How does a small helical protein grip a surface where charged side chains, nonpolar patches and exposed backbone lie side by side? Any polar group it buries gives up water and needs a new partner. That is the problem posed by this site of strands and loops on invasion protein IalB from Methylovirgula.

Target sequence: MSVRVLFPACLLIAGLTAPVWAETANPPPDAAKPEKHEKLELRPGVTSKGYGSWSLRCEAGHTEGAARTCEVSETVETESGKPVAKISVGRHNPSDPLSIIVILPTNVSFPSTVHIRTDNDDKWGLELEWQRCIPGACIASADLSPATVAHWSNLDTAGKIVFRDAAGDEVGLPMSLRGFGNAYEAFNK

Starting minibinder, 63 residues: MKYKPKNEKQAKYFDLYQKVMDDIFSGKGNIEDIEELLELIEDLGYENPKEYYEEYKEELKKQ

Co-folded model of the target and the binder:
């Protein structure tokens, strides 16, 4: 008998509605699933709106007294349209500093970090530290300073999420800042 | 923007990874898909995720 069979099903998708922030969006395989789950369950208080390459998703708290929580996110896909990574920006609690997480498949190696590069000289990039792996995904995070948010909000350029895969090779996933500023402005309302 | 996998095996890895995770989330384990994923993991040198899928496969066999 192994609780490990339940380990992937319980932790990968449902458990991640509360990982780093109470409302971390669905795990990386969620692009097809979250929209389906949202439609199938029709949960009240869940809203989602796209802003360029980013989206703002908000939902009512699922526990007594919990405030509405929002995240600003972008899903990175392969050429075949399969999700491979998610970038999510939000707050664990309304009074907490803004944070950013990257959710990757388990094909990563340690020790390492995840790096977001947004420009050629990497001045406004970020280094994210690994927090944990859950079934089927690994999560890295960092604080996101107001200065970085302000700079990113004025960009519409392509960037990269850089990580070391489980074979030790560097992988650069494309990401875009197009729409981040608009999504973040809506996040602050 | 789309990620272009390094080679055909990595492309297959991401496609099959997504299917396996969707199946696990839905409670519909498929041993053949997991075995294929393990072959890709080994071919790509992705040894550190391998234990996760091996354990899941073995638990499905006990059912």
């Amino acid at each position: 008998m192994s609780v490990r069979v339940l380990f992937p099903a319980c932790l990968l998708i449902a458990g991640l509605t509360a990982p780093v922030w109470a409302e971390t969006a669905n795990p990386p395989p969620d692009a097809a699933k979250p929209e389906k789950h949202e439609k199938l369950e029709l949960r009240p208080g869940v809203t989602s709106k796209g802003y360029g390459s980013w989206s703002l998703r908000c939902e009512a708290g699922h526990t007594e007294g919990a405030a509405r929580t929002c995240e600003v996110s972008e899903t990175v896909e392969t050429e075949s349209g399969k999700p491979v990574a998610k970038i999510s920006v939000g707050r664990h609690n309304p009074s907490d500093p803004l944070s950013i997480i990257v959710i990757l498949p388990t094909n990563v190696s340690f020790p390492s970090t995840v790096h977001i590069r947004t420009d050629n000289d990497d001045k406004w990039g970020l280094e994210l530290e690994w927090q944990r792996c859950i079934p089927g995904a690994c999560i890295a995070s960092a604080d996101l300073s107001p200065a970085t948010v302000a700079h990113w909000s004025n960009l519409d350029t392509a960037g990269k999420i850089v990580f070391r895969d489980a074979a030790g090779d560097e992988v650069g996933l494309p990401m875009s800042l197009r729409g981040f500023g608009n999504a973040y402005e809506a996040f602050n309302k | 923007m789309k990620y272009k996998p390094k080679n055909e095996k990595q492309a297959k890895y991401f496609d099959l990874y997504q299917k396996v995770m969707d199946d696990i989330f839905s409670g519909k384990g498929n041993i053949e898909d997991i075995e294929e994923l393990l072959e890709l993991i080994e071919d790509l040198g992705y040894e550190n995720p391998k234990e996760y899928y091996e354990e899941y496969k073995e638990e499905l066999k006990k059912q």

Every structure and every shift in binding here is computed, and none has been checked by experiment. Each variant is built on the best design so far, the incumbent, and compared with it.

## Position 49

What does P49Q do in the binder's third helix?

Prediction: It ranks far higher and becomes the incumbent. The starting design has no reliable placement on the target, whereas Q49 now rests against target T106. Glutamine's long polar side chain may suit that loop.

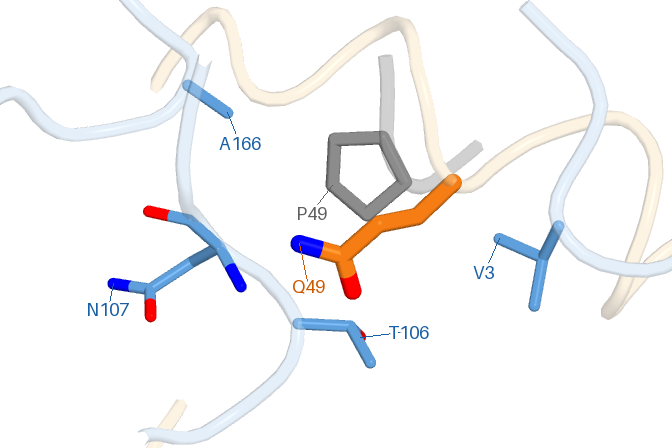
P49Q, with the old side chain gray, the new one orange, and target residues including T106 and N107 blue. These views use one predicted model apiece and draw its polar contacts as dashes; the discussion ignores those that don't recur across predictions.

## Position 2

How does K2Y fare in the binder's opening loop?

Prediction: It ranks far lower. K2 forms a salt bridge with target E77, and with tyrosine the binder's placement becomes uncertain. Losing the positive charge may contribute.

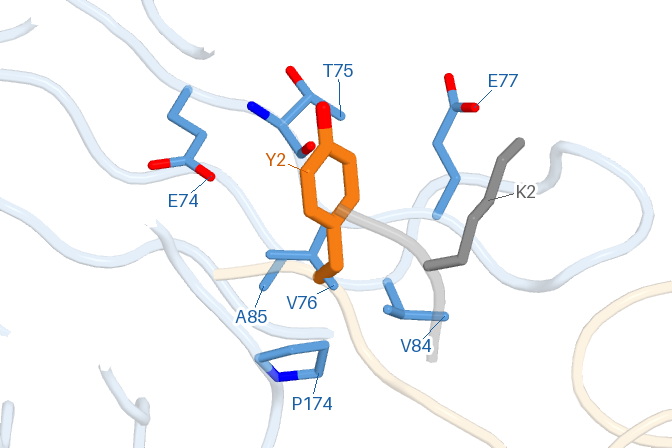
K2Y overlaid on the incumbent's pose, near target E77 and P174.

## Position 3

What happens when Y3F removes a hydroxyl?

Prediction: The swap is computed to be unfavorable. The ring still lies against target V171, L173 and P174, but its backbone, formerly hydrogen-bonded to target E77 and E79, now pairs only with E77. The hydroxyl may help position this loop.

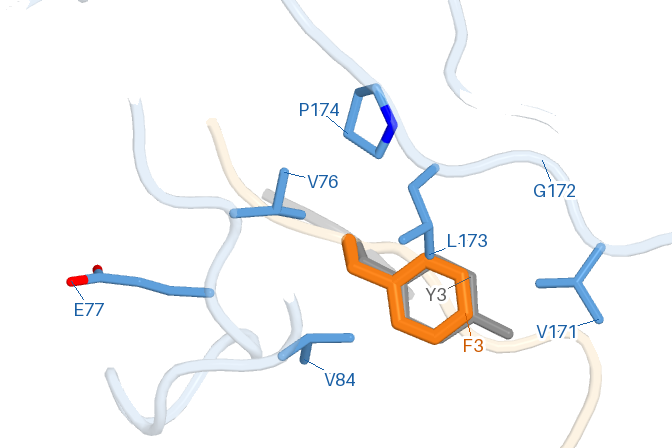
Y3F beside target E77, V171, L173 and P174.

## Positions 13 and 15

How does the first helix respond to Y13Q/D15E?

Prediction: The variant ranks far lower. In the incumbent, Y13 leans on target N107, while D15 hydrogen-bonds to target S80 and touches K82. No dependable complex emerges after the swaps, and their effects cannot be separated.

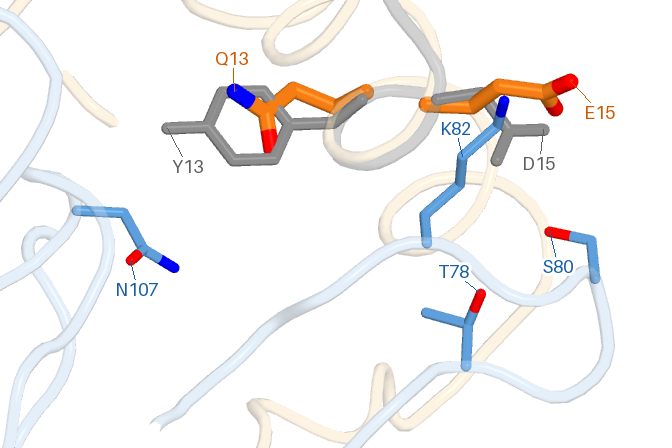
Y13Q/D15E overlaid on the incumbent's pose, near target S80, K82 and N107.

## Position 17

What about a smaller ring, Y17H?

Prediction: It is computed to be strongly unfavorable. Histidine still meets target P105 and G136 but loses tyrosine's hydrogen bonds to the target backbone at T106 and G136, probably because it cannot reach as far.

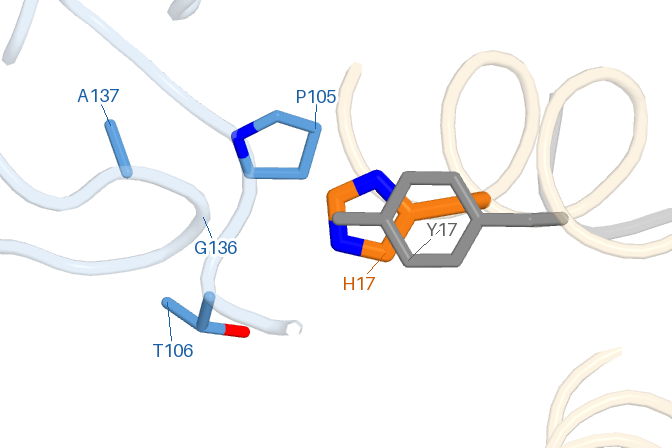
Y17H beside target P105, T106 and G136.

## Positions 15 and 18

Where does D15N/Q18G land?

Prediction: It ranks lower. N15 preserves aspartate's contacts with target S80 and K82, but G18 gives up target P83, and the opening loop loses some contact too. Glycine may also loosen the helix, though neither swap is tested alone.

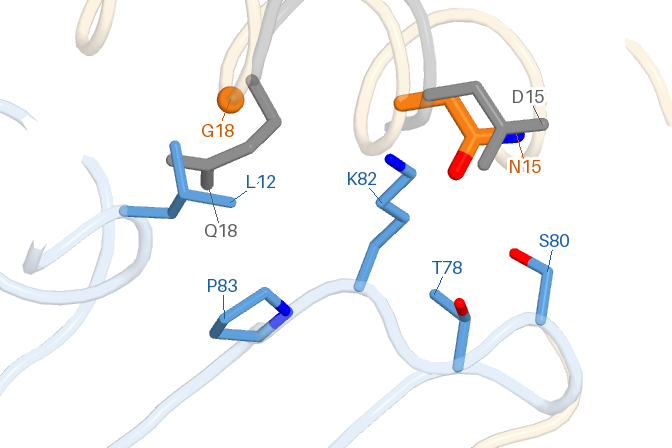
D15N/Q18G beside target S80, K82 and P83.

## Position 45

What does G45L do in the loop before the third helix?

Prediction: It ranks far lower. G45 only grazes target A166 and A167, and the leucine variant cannot be placed with confidence. This turn may need glycine's small size or backbone freedom.

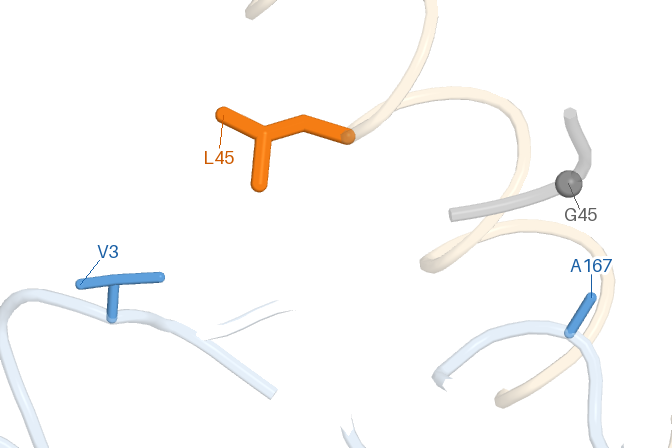
G45L overlaid on the incumbent's pose, near target V3 and A167.

## Position 15 alone

How does the aromatic swap D15F compare?

Prediction: It is computed to be highly unfavorable. No clear binding arrangement remains. Phenylalanine cannot reproduce aspartate's hydrogen bond to target S80, and its bulky nonpolar ring plausibly fits poorly beside target K82.

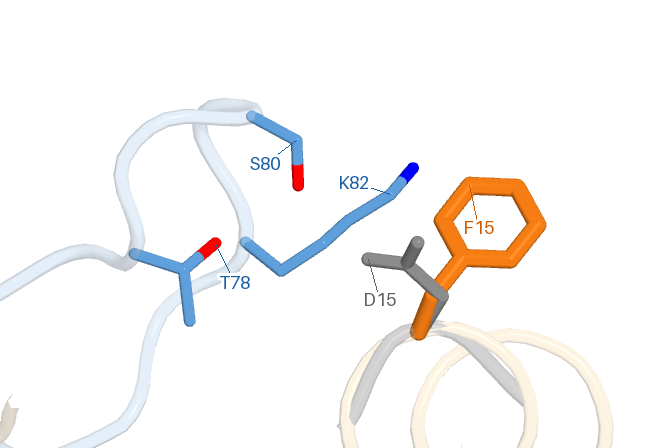
D15F overlaid on the incumbent's pose, near target S80 and K82.

## Positions 2 and 55

What follows when K2P/E55I removes two charges?

Prediction: The pair ranks lower. Binder position 2 trades its salt bridge with target E77 for contact with E79, and position 55 loses its bridge to target R4. Binder M1 also loses backbone pairing with target E77. Either swap could be responsible.

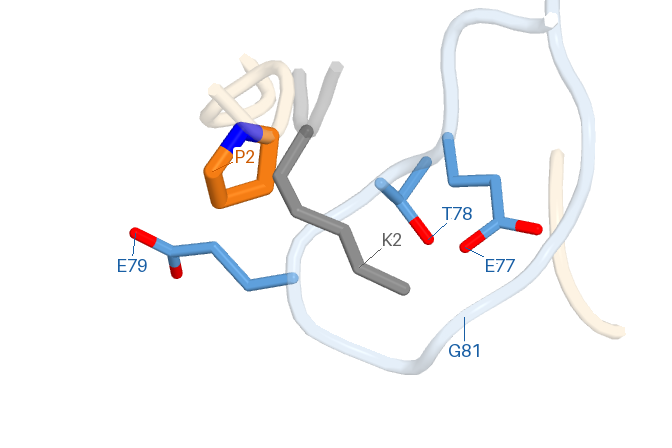
K2P beside target E77, T78 and E79.

## Position 3 again

What is the effect of Y3K?

Prediction: This variant ranks far lower, and its placement is uncertain. Tyrosine covers target V171, L173 and P174, a nonpolar patch that probably suits a ring better than a flexible, charged chain.

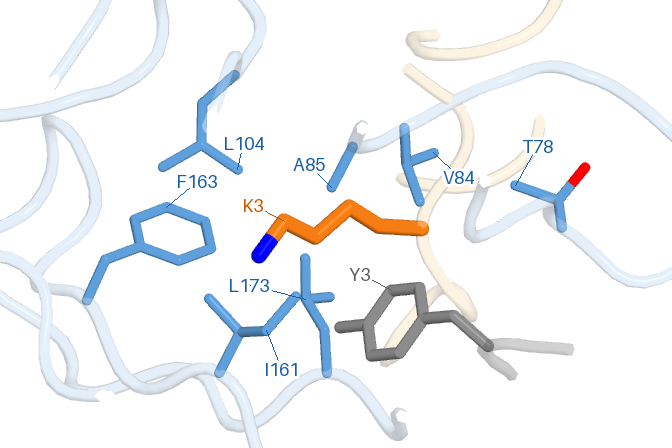
Y3K overlaid on the incumbent's pose, near target V84, F163 and L173.

## Position 49 again

How does the shorter side chain of Q49S perform?

Prediction: It is computed to be strongly unfavorable. Serine still touches target T106, but binder Y17 loses its hydrogen bond to that residue's backbone. Glutamine therefore seems to offer more than the mere removal of proline.

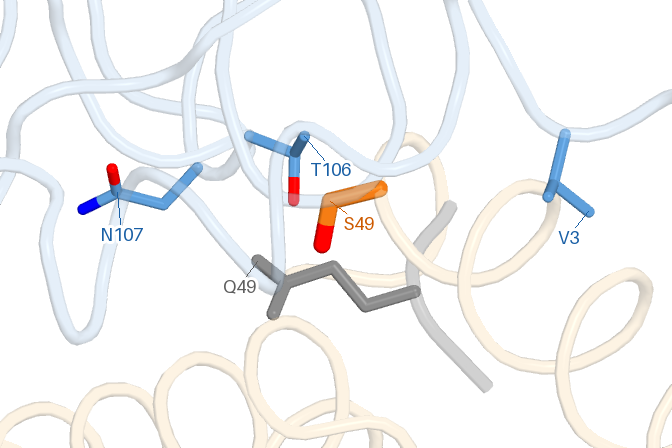
Q49S beside target T106 and N107.

## Positions 14 and 17

What if F14D/Y17L replaces two rings at once?

Prediction: The result ranks far lower. F14 sits against target T78, V84 and P105, while Y17 bonds to the target backbone. Without them the binder finds no convincing placement, perhaps through lost packing and hydrogen bonds together.

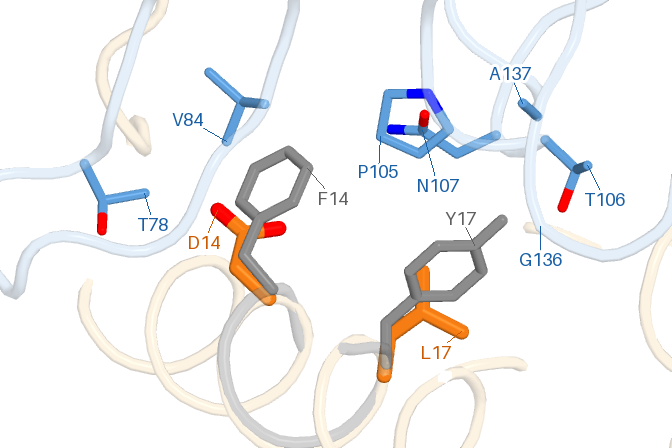
F14D/Y17L overlaid on the incumbent's pose, near target V84, P105 and G136.

## Position 14 alone

What happens when F14Y adds a hydroxyl?

Prediction: It ranks far higher and joins P49Q in the incumbent. The ring keeps its contacts with target T78, V84 and P105 and gains a hydrogen bond to target N107. Adding a polar partner while preserving the ring's packing likely explains the gain.

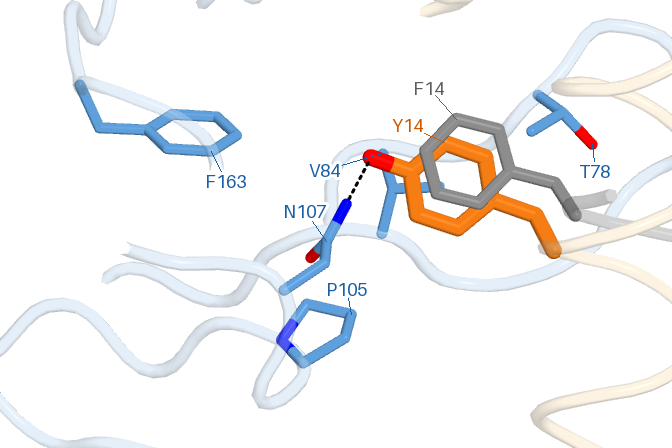
F14Y beside target T78, V84, P105 and N107.

## Positions 24 and 25

How does I24Y/F25Y fare at the first helix's far end?

Prediction: The pair is computed to be favorable and is carried forward. Unlike I24, Y24 reaches target P135. Position 25 shifts from target I13 to P29 and P135, hydrogen-bonding to the latter's backbone. These gains apparently outweigh hydrogen bonds lost by binder Y46 and N48, though neither swap can claim the credit alone.

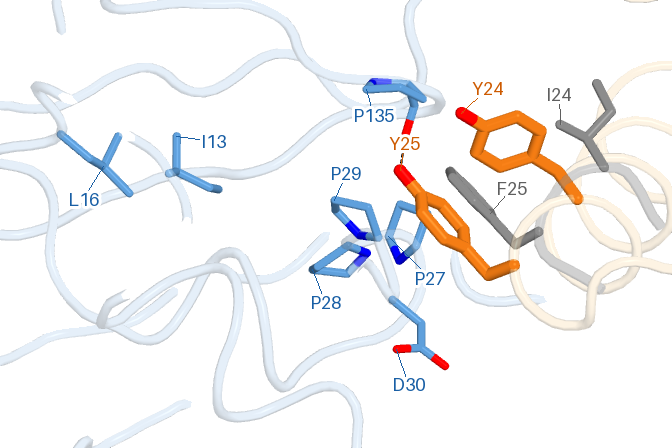
I24Y/F25Y beside target I13, P29 and P135.

## Positions 1 and 39

Where does M1A/E39K land?

Prediction: It ranks about level, so the incumbent stays. A1 keeps methionine's contact with target P174, adding contact with target M175 and backbone pairing with E77. Binder position 39 has no lasting target contact either way. The contacts do not explain why no gain follows.

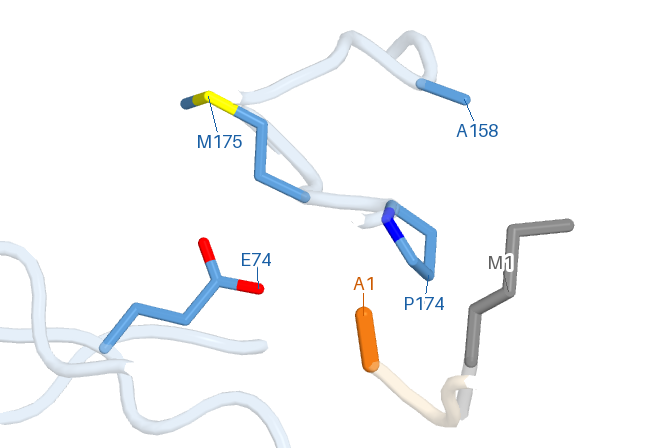
M1A beside target P174 and M175.

## What this target wants

The best design carries F14Y/I24Y/F25Y/P49Q and ranks far higher than the start, with a confidently predicted interface.

Final sequence: MKYKPKNEKQAKYYDLYQKVMDDYYSGKGNIEDIEELLELIEDLGYENQKEYYEEYKEELKKQ

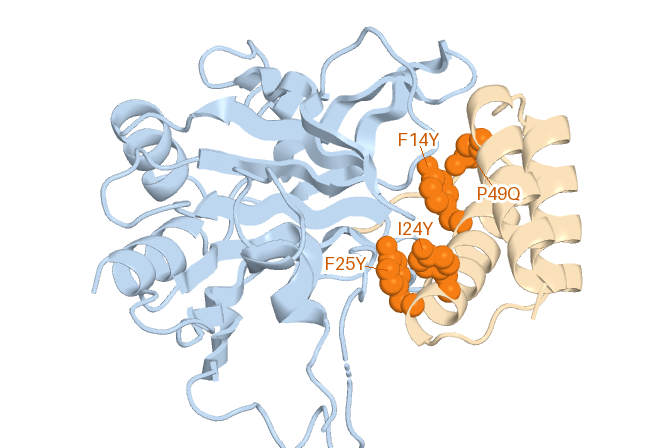
The final complex, with the target pale blue, the binder pale orange and the F14Y/I24Y/F25Y/P49Q side chains as orange spheres.

The predictions favor rings that both pack and hydrogen-bond along the binder's first helix: Y14 to target N107, and Y17 to the target backbone at T106 and G136. Binder Y24 and Y25 jointly extend that face over target P135.

In the opening loop, they favor Y3 on the target's V171, L173 and P174 patch, with positive K2 beside target E77. Elsewhere they favor a long polar Q49 at target T106 and a small polar side chain, as in D15, at target S80.

They argue against shortening binder positions 17 or 49, putting lysine at 3, or placing bulky side chains at 15 or 45.